Mutations at the interface of a nanobody with a DUF3237 protein

The target was a DUF3237 domain-containing protein from Hyphomicrobiales.

Target sequence: MTAPTVPTLEKVMTMEATIDPPQQVGADLSIFNVPDGTITGDGFSAKIIAPSADWARPVSDNVLGLDVRLSAQTEAEHYLYFTYFGRVVITENVAGKMAGGEEVHGSEMYFTTNPIVKTNDPALAWMNDTIFVGKMQRTTSASTTSQGHLVYDVYKVV

Starting nanobody sequence, numbered sequentially along the chain: EVQLVESGGGLVQPGGSLRLSCAASGRLSRFLYVAWYRQAPGKGRELVAGIMRSGSTNYADSVKGRFTISRDNAKNTLYLQMNSLRPEDTAVYYCVALSWGSFDDDDPYELFKSYWGQGTLVTVSS

Folding the sequences together gives this model.
């Protein structure tokens, strides 16, 4: 008797990103420049560098579609390049917490991406051959008196 | 550029009713979520009721069955109907709106932005 293969997820890195105010190109497109941030994992760290941005589009009234291209440089001075789509789903309870500046955790909402990574770092060459899933770990919205924050975990599919 | 102005607060007896209004300077329908928060003297701010652009609503447990949120997109106005008022409902009530991203360019660390009105005082006492 053979059981079906069930893929599993193994966390391999965390991303923290700085996001510029959006360029509101229209009701259906916001471009968020990502000028800075960090990516950390087992035995490495990288800094987000230009060019990096999200061409975000609403999928529906409460769902934002992410379309990201993001470049980073490791401490070893090699490059990582991420491309991904995502879905950010805001329910009324999550919206209430965000409006009030309360922190939202990844278990409370759907905020998930599908990264593909390209790298010339020999120590990270395994990333070229791997499918990833990204998941928001925690976030707060910005207000007139406080900054928002986005922390993002990346898992490999095994 | 985003301005939210509350009105309709005042003094009311326990068991009475009030209707709060919030006028938005832009189109209310462009916000993902609009809501009422309140802050009682010496306490933190708490969510009272909110409504998604889709029409879905949420309410604090303490106000369910007594308060009703609604909006009129043609008038760019959010309402809170407050019935069966209790002394515990005494607070400054704030209109709050949540958007995708920022309408201003002052803050580089955001995917979402909230905007707050100045508040309107509701006092429930004999």
């Amino acid at each position: 008797m053979t059981a079906p293969t069930v893929p599993t997820l193994e966390k391999v890195m965390t991303m923290e990103a700085t996001i510029d105010p959006p360029q509101q190109v229209g009701a259906d497109l916001s471009i968020f420049n990502v000028p800075d941030g960090t990516i950390t994992g087992d035995g490495f760290s990288a800094k987000i560098i230009a060019p990096s941005a999200d061409w975000a589009r609403p999928v529906s009234d409460n769902v934002l579609g992410l379309d990201v291209r993001l470049s980073a440089q490791t401490e070893a001075e090699h490059y990582l390049y991420f491309t991904y789509f995502g879905r950010v789903v805001i329910t009324e309870n999550v919206a209430g917490k965000m409006a009030g500046g309360e922190e939202v955790h990844g278990s409370e909402m759907y905020f998930t991406t599908n990264p593909i990574v390209k790298t010339n770092d020999p120590a990270l060459a395994w990333m070229n051959d791997t499918i990833f899933v990204g998941k928001m770990q925690r976030t707060t919205s910005a207000s007139t008196t406080s900054q928002g924050h986005l922390v993002y975990d990346v898992y490999k599919v095994v | 550029e985003v301005q939210l102005v509350e009105s309709g607060g005042g003094l009311v007896q326990p068991g009475g009713s009030l209707r709060l209004s919030c006028a938005a300077s832009g189109r209310l329908s462009r916000f993902l979520y609009v809501a009422w928060y309140r802050q009682a003297p010496g306490k933190g701010r708490e969510l009272v009721a909110g409504i998604m652009r889709s029409g879905s609503t949420n309410y604090a447990d303490s106000v369910k069955g007594r308060f009703t949120i609604s909006r009129d997109n043609a008038k760019n106005t959010l309402y809170l109907q407050m019935n069966s008022l209790r002394p515990e409902d005494t607070a400054v009530y704030y209109c709050v709106a949540l958007s995708w991203g920022s309408f201003d360019d002052d803050d580089p660390y955001e995917l979402f932005k909230s905007y707050w009105g100045q508040g309107t005082l509701v006092t429930v006492s004999s």

All structures and binding effects described here were predicted by computation, and none was measured experimentally.

1. Met52Gln, in the nanobody's CDR2, was predicted to bind far worse than the starting design, which served as the first reference. The methionine had rested against target Ile90, Thr91 and Glu92, whereas the glutamine variant could not be placed reliably. A polar amide may be a poor substitute for a thioether on this patch.

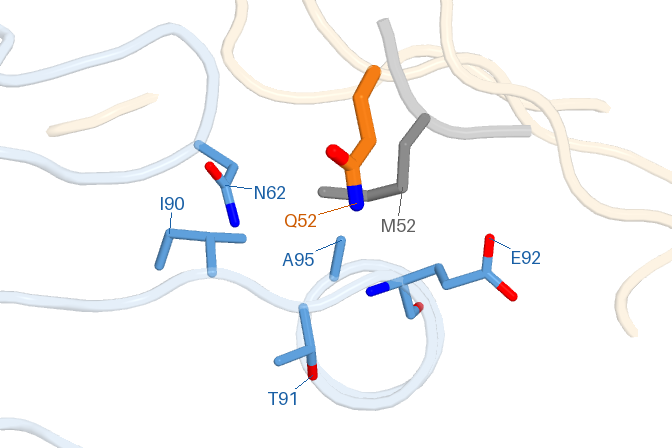
Met52Gln beside target Ile90, Thr91 and Glu92, with the old side chain in gray, the new one in orange and target residues in blue. These views use one predicted model apiece and draw its polar contacts as dashes; the discussion ignores those that don't recur across predictions.

2. Ser54Asn left predicted binding about the same. The serine only grazed target Asp61, and the longer asparagine lay against it more fully, but the added contact brought no evident benefit and the reference was retained.

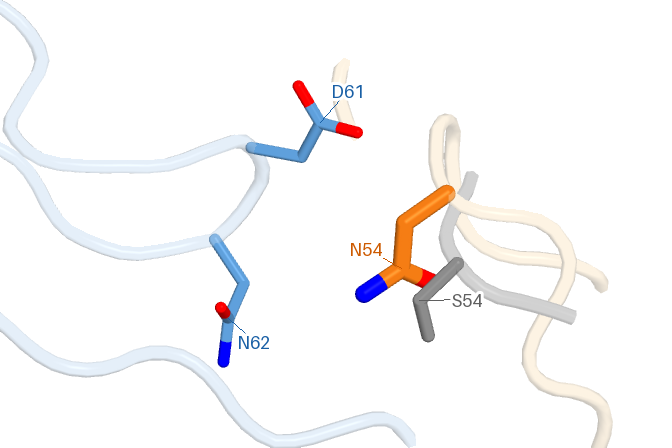
Ser54Asn with target Asp61 and Asn62.

3. Ser56Met was also level with the reference by the score and was not kept. Methionine packed against target Glu92, which serine had scarcely reached. Elsewhere, backbone hydrogen bonds from binder Tyr109 to target Ile19 and from binder Phe112 to target Ala142 disappeared, possibly offsetting any gain.

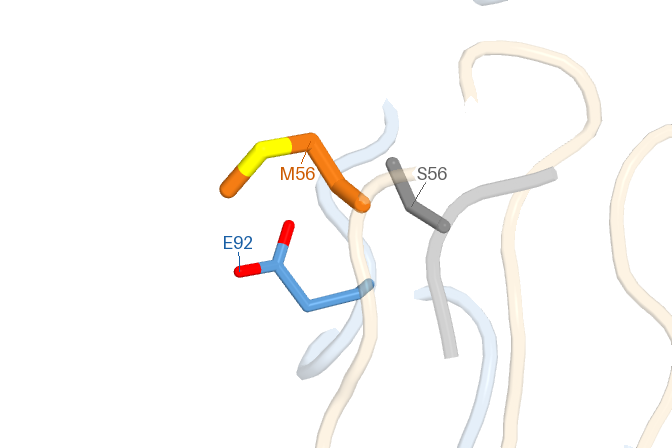
Ser56Met next to target Glu92.

4. With Tyr33Ile, in CDR1, the design was far inferior by the score. The tyrosine had lain along a target helix, covering Glu92, Ala95, Gly96 and Ala99, and no dependable pose emerged without it. Small alanine and glycine residues leave a shallow surface that probably suits a broad ring better than a short, branched chain.

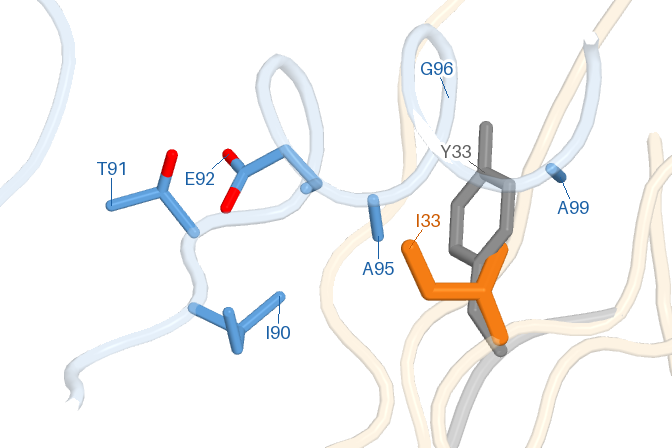
Tyr33Ile laid onto the earlier design's pose, with target Glu92, Ala95, Gly96 and Ala99.

5. Glu110Ile and Phe112Tyr, both in CDR3, together made little difference to predicted binding and were not retained. Ile110 kept the contact with target Ala142 and added a backbone hydrogen bond to target Ile19, while binder Tyr109 lost its own. Tyr112 stayed on target Met98 but exchanged Ile90 and a backbone bond with Ala142 for packing and hydrogen bonds along Thr139, Thr140 and Ser141. Gains and losses appeared to cancel.

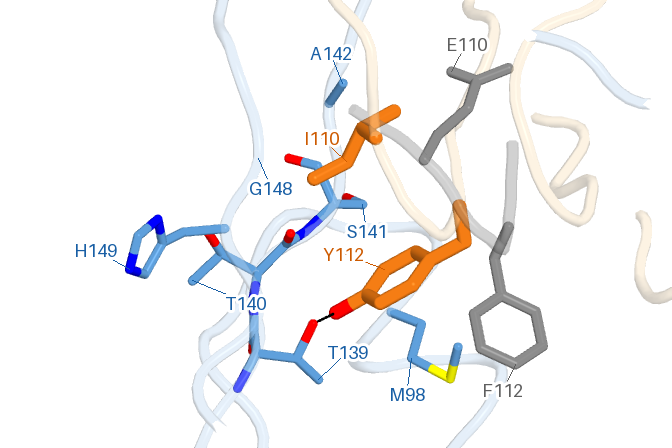
Phe112Tyr and Glu110Ile with target Met98 and Thr139 to Ala142.

6. The variant carrying Phe103Val and Leu111Met was predicted to bind better and became the reference. Binder residue 103 had no steady target contact in either form. Leu111 had touched target Phe32 and Phe111, whereas Met111, in a shifted pose, lay on the target's strand residues Ser30, Phe32 and Leu64. Binder Trp100 also reached target Pro58, and binder Glu110 moved from target Ala142 to Thr144. The flexible methionine may have favored this arrangement, although neither mutation was tested alone.

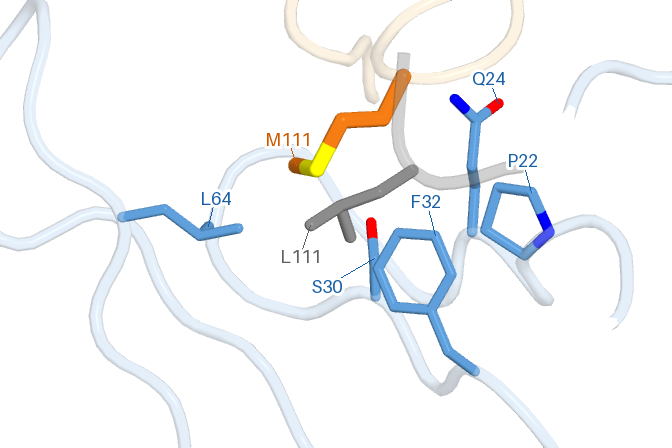
Leu111Met with target Ser30, Phe32 and Leu64, the old binder laid onto the new pose.

7. Met111His was superior by the score and was carried forward. Histidine kept target Phe32 and Leu64 and traded Ser30 for Pro22, while its backbone formed hydrogen bonds with target Thr144. The gain plausibly came from securing the main chain while the side chain still covered the hydrophobic patch.

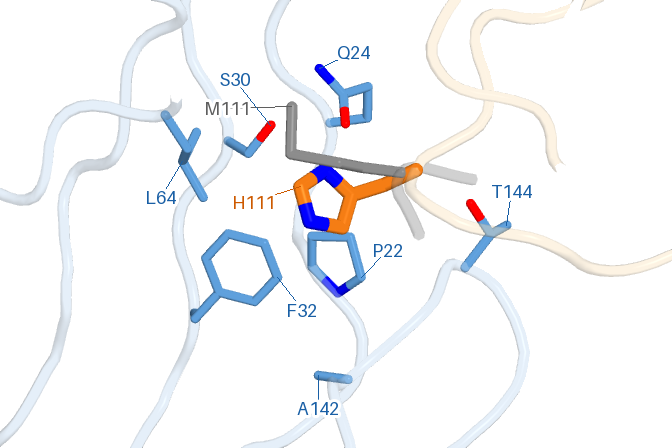
Met111His among target Pro22, Phe32, Leu64 and Thr144.

8. Combining Leu32Ile with Leu98Asn gave far worse predicted binding. Binder Leu98 had covered Ala95, Met98 and Ala99 on the target helix, but asparagine retained only Ala99, from which binder Val96 and Ser114 withdrew. Ile32 met target Asn62 in place of faint contacts with Asp61 and Ile90. An amide on the nonpolar helix face was a likely cause, though the two effects were not separated.

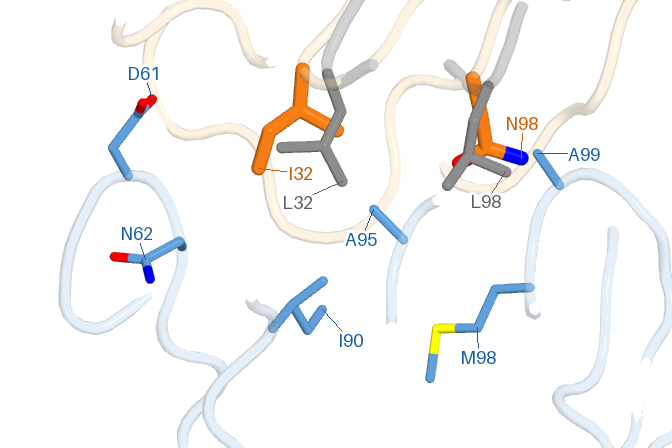
Leu98Asn and Leu32Ile with target Asn62, Ile90, Ala95, Met98 and Ala99.

9. Ser54Val with Leu98Phe proved inferior by the score. Valine made fuller contact with target Asp61 than serine had, while phenylalanine held target Met98 and Ala99 but lost Ala95. If the loss arose at binder position 98, it suggested that shape mattered there as well as hydrophobicity.

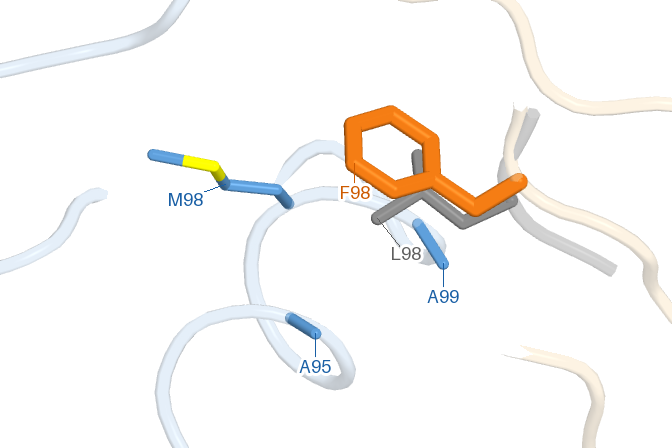
Leu98Phe facing target Ala95, Met98 and Ala99.

10. Tyr109Leu was predicted to bind about as well as the reference, which stayed in place. The tyrosine had packed against target Gln24 and Ala27 and hydrogen-bonded to the Ala27 backbone. Leucine instead bonded to Gln24 through its own backbone, so the ring's contacts seemed replaceable.

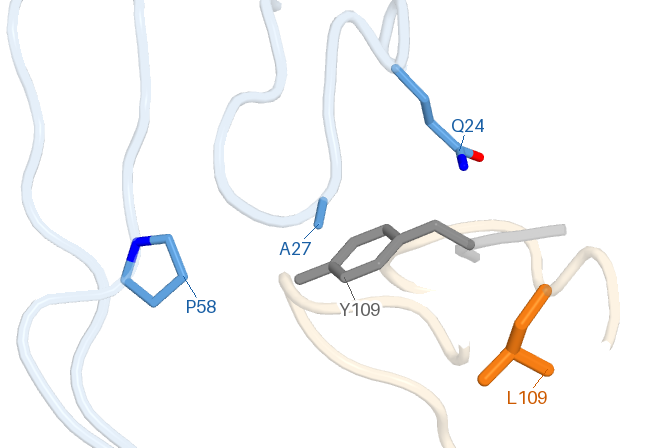
Tyr109Leu near target Gln24, Ala27 and Pro58.

11. Met52Arg and Trp100Met together were far inferior by the score. In the reference, Met52 touched target Thr91 and Glu92, and Trp100 spread across target Pro58 and Asp61 to Leu64. The variant had no trustworthy pose. Losing the broad indole, introducing a charge at binder position 52, or both could have been responsible.

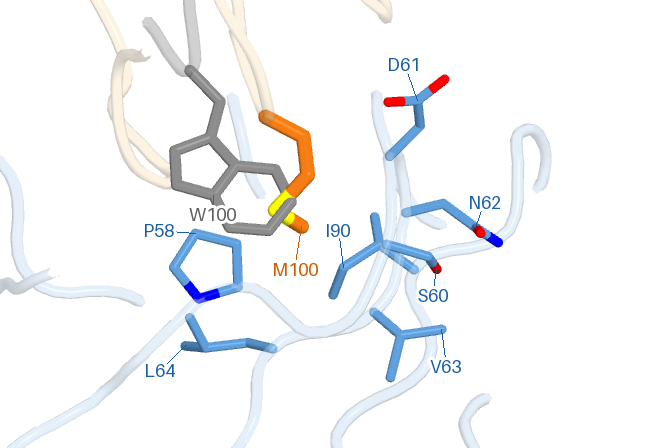
Trp100Met with target Pro58, Asn62, Val63 and Leu64.

12. Predicted binding was far worse for Asn58Asp with Phe112Val. Asp58 still touched target Glu92 but lost the hydrogen bond to its backbone and brought a like charge near it. Phe112 had packed against target Ile90 and Met98, whereas valine only brushed Met98, Ser141 and Ala142. Both repulsion and an underfilled hydrophobic site were plausible, and new contacts from binder His111 and Lys113 did not compensate.

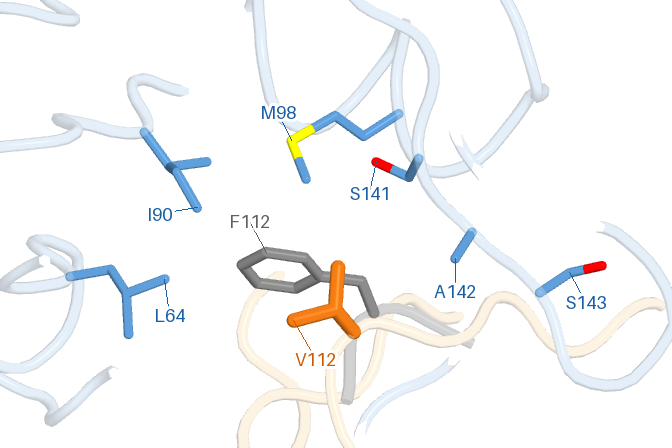
Phe112Val with target Leu64, Ile90, Met98 and Ala142.

13. Tyr33Arg paired with Arg53Asn was far inferior by the score. The mutations removed both the ring lying on target Glu92, Ala95 and Gly96 and the arginine that formed a salt bridge with target Asp61 and hydrogen-bonded to its backbone. The resulting complex was too uncertain to show new contacts or to apportion the loss.

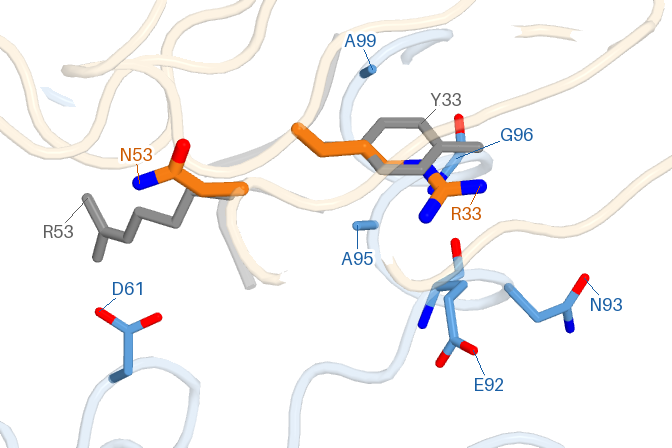
Tyr33Arg and Arg53Asn laid onto the earlier design's pose, with target Asp61, Glu92, Ala95 and Gly96.

14. His111Met with Ser114Gly was predicted to bind better, and both mutations entered the reference. Methionine reproduced the histidine's contacts with target Pro22, Phe32, Leu64 and Thr144. Glycine gave up the serine's hydrogen bond and most of its contact with target Ala99. Binder Phe112 gained target Ser143, while binder Tyr37 and Asn58 lost hydrogen bonds to target Glu102 and Glu92, respectively. Only Ser114Gly separated this variant from that of trial 6, so glycine accounted for the advantage over that design. The contacts did not readily explain why, though a freer backbone may have helped CDR3 settle.

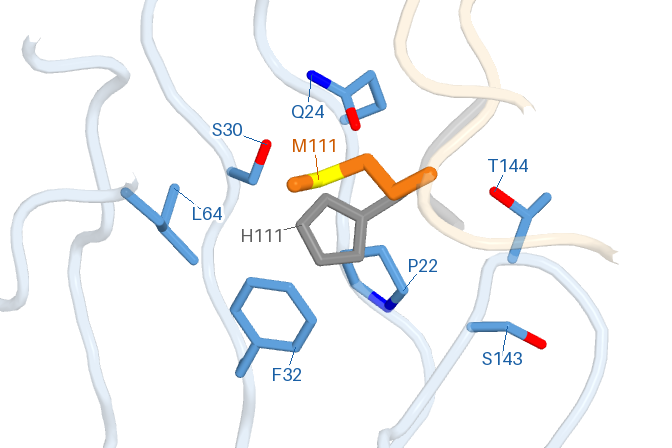
His111Met among target Pro22, Phe32, Leu64 and Thr144.

15. Tyr33Asn and Arg53Ser led to far worse predicted binding. No credible pose was found once the ring on the target helix and the salt bridge to target Asp61 had given way to small polar groups. As in trial 13, the arginine's contribution could not be distinguished from the tyrosine's.

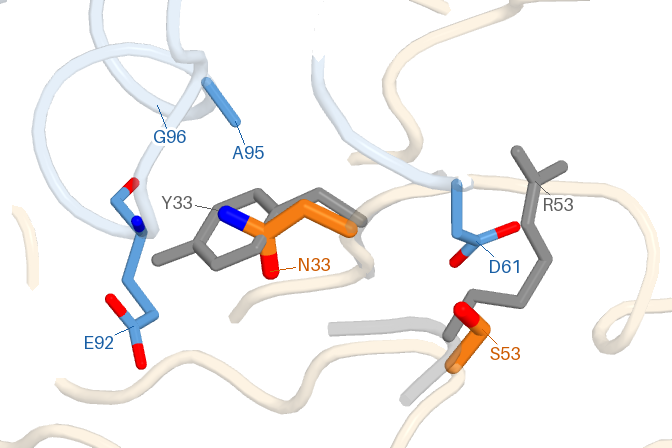
Tyr33Asn and Arg53Ser laid onto the earlier design's pose, beside target Asp61, Glu92, Ala95 and Gly96.

16. By the score, Arg53Tyr with Leu98Asp was far inferior. Tyrosine lacked the charge that had paired with target Asp61, and aspartate replaced the leucine lying on target Ala95, Met98 and Ala99. The variant could not be positioned with confidence, but burying a carboxylate on that nonpolar surface would be expected to be costly.

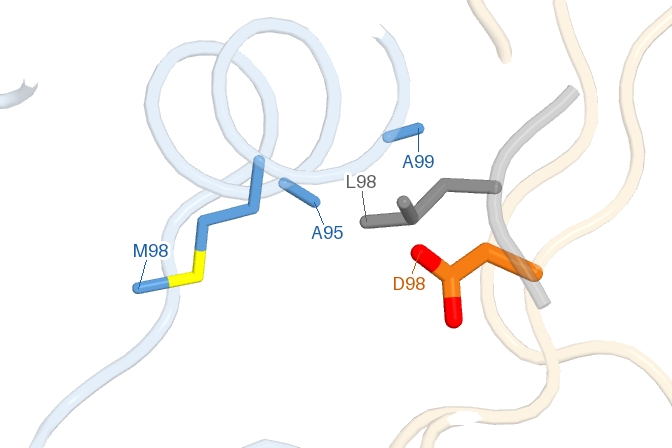
Leu98Asp with target Ala95, Met98 and Ala99.

17. Met111Asn together with Lys113Ser was predicted to bind far worse. Asn111 touched only target Gln24, abandoning Pro22, Phe32, Leu64 and the hydrogen bonds to Thr144. Ser113 lost the lysine's contact with target Thr145 and hardly reached Thr144, while binder Phe112 came away from target Ile90 and Ser143. Asparagine was probably too small and polar for a patch that methionine and histidine had covered, although Lys113Ser may have contributed.

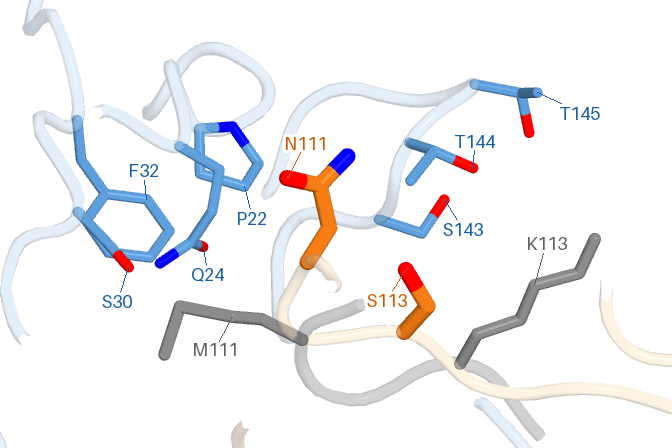
Met111Asn and Lys113Ser with target Pro22, Gln24, Phe32, Thr144 and Thr145.

The best design of the series was that of trial 14. It differed from the start by Phe103Val, Leu111Met and Ser114Gly, had a confidently modelled interface, and was predicted to bind far better.

Final nanobody sequence: EVQLVESGGGLVQPGGSLRLSCAASGRLSRFLYVAWYRQAPGKGRELVAGIMRSGSTNYADSVKGRFTISRDNAKNTLYLQMNSLRPEDTAVYYCVALSWGSVDDDDPYEMFKGYWGQGTLVTVSS

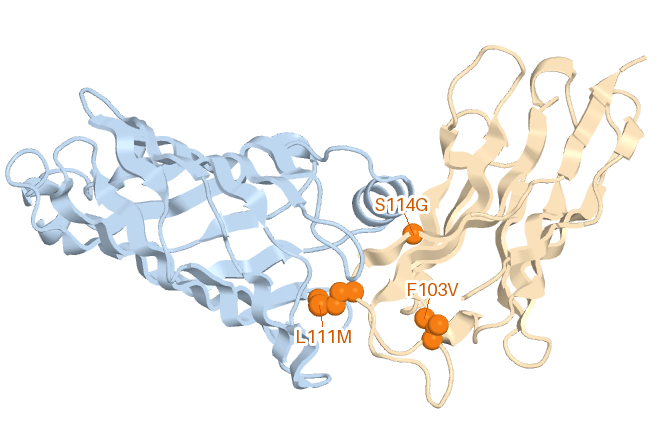
The whole final complex, with the target in pale blue, the binder in pale orange and side chains that differ from the start as orange spheres.

Overall, the predictions favored a binder that covered the target helix from Glu92 to Ala99 with an aromatic ring at position 33 and a leucine at 98, with Met52 alongside. In CDR3 they favored large hydrophobic groups, with Trp100 over target Pro58, Val63 and Leu64, and Phe112 against target Ile90 and Met98. Binder position 111 suited methionine or histidine covering target Pro22, Phe32 and Leu64, with its backbone bonded to target Thr144, and glycine was preferred to serine at binder position 114. Binder Arg53 supplied a positive charge for target Asp61. The case for binder residues 53, 98, 100 and 112 rested on paired mutations and was therefore less certain.

Binder positions 54, 56 and 109 tolerated the single substitutions tried, without benefit. The predictions disfavored removing the ring at 33, and they disfavored variants with polar or charged groups at 52 or 98, an acid at 58, or markedly smaller side chains at 100, 111 or 112.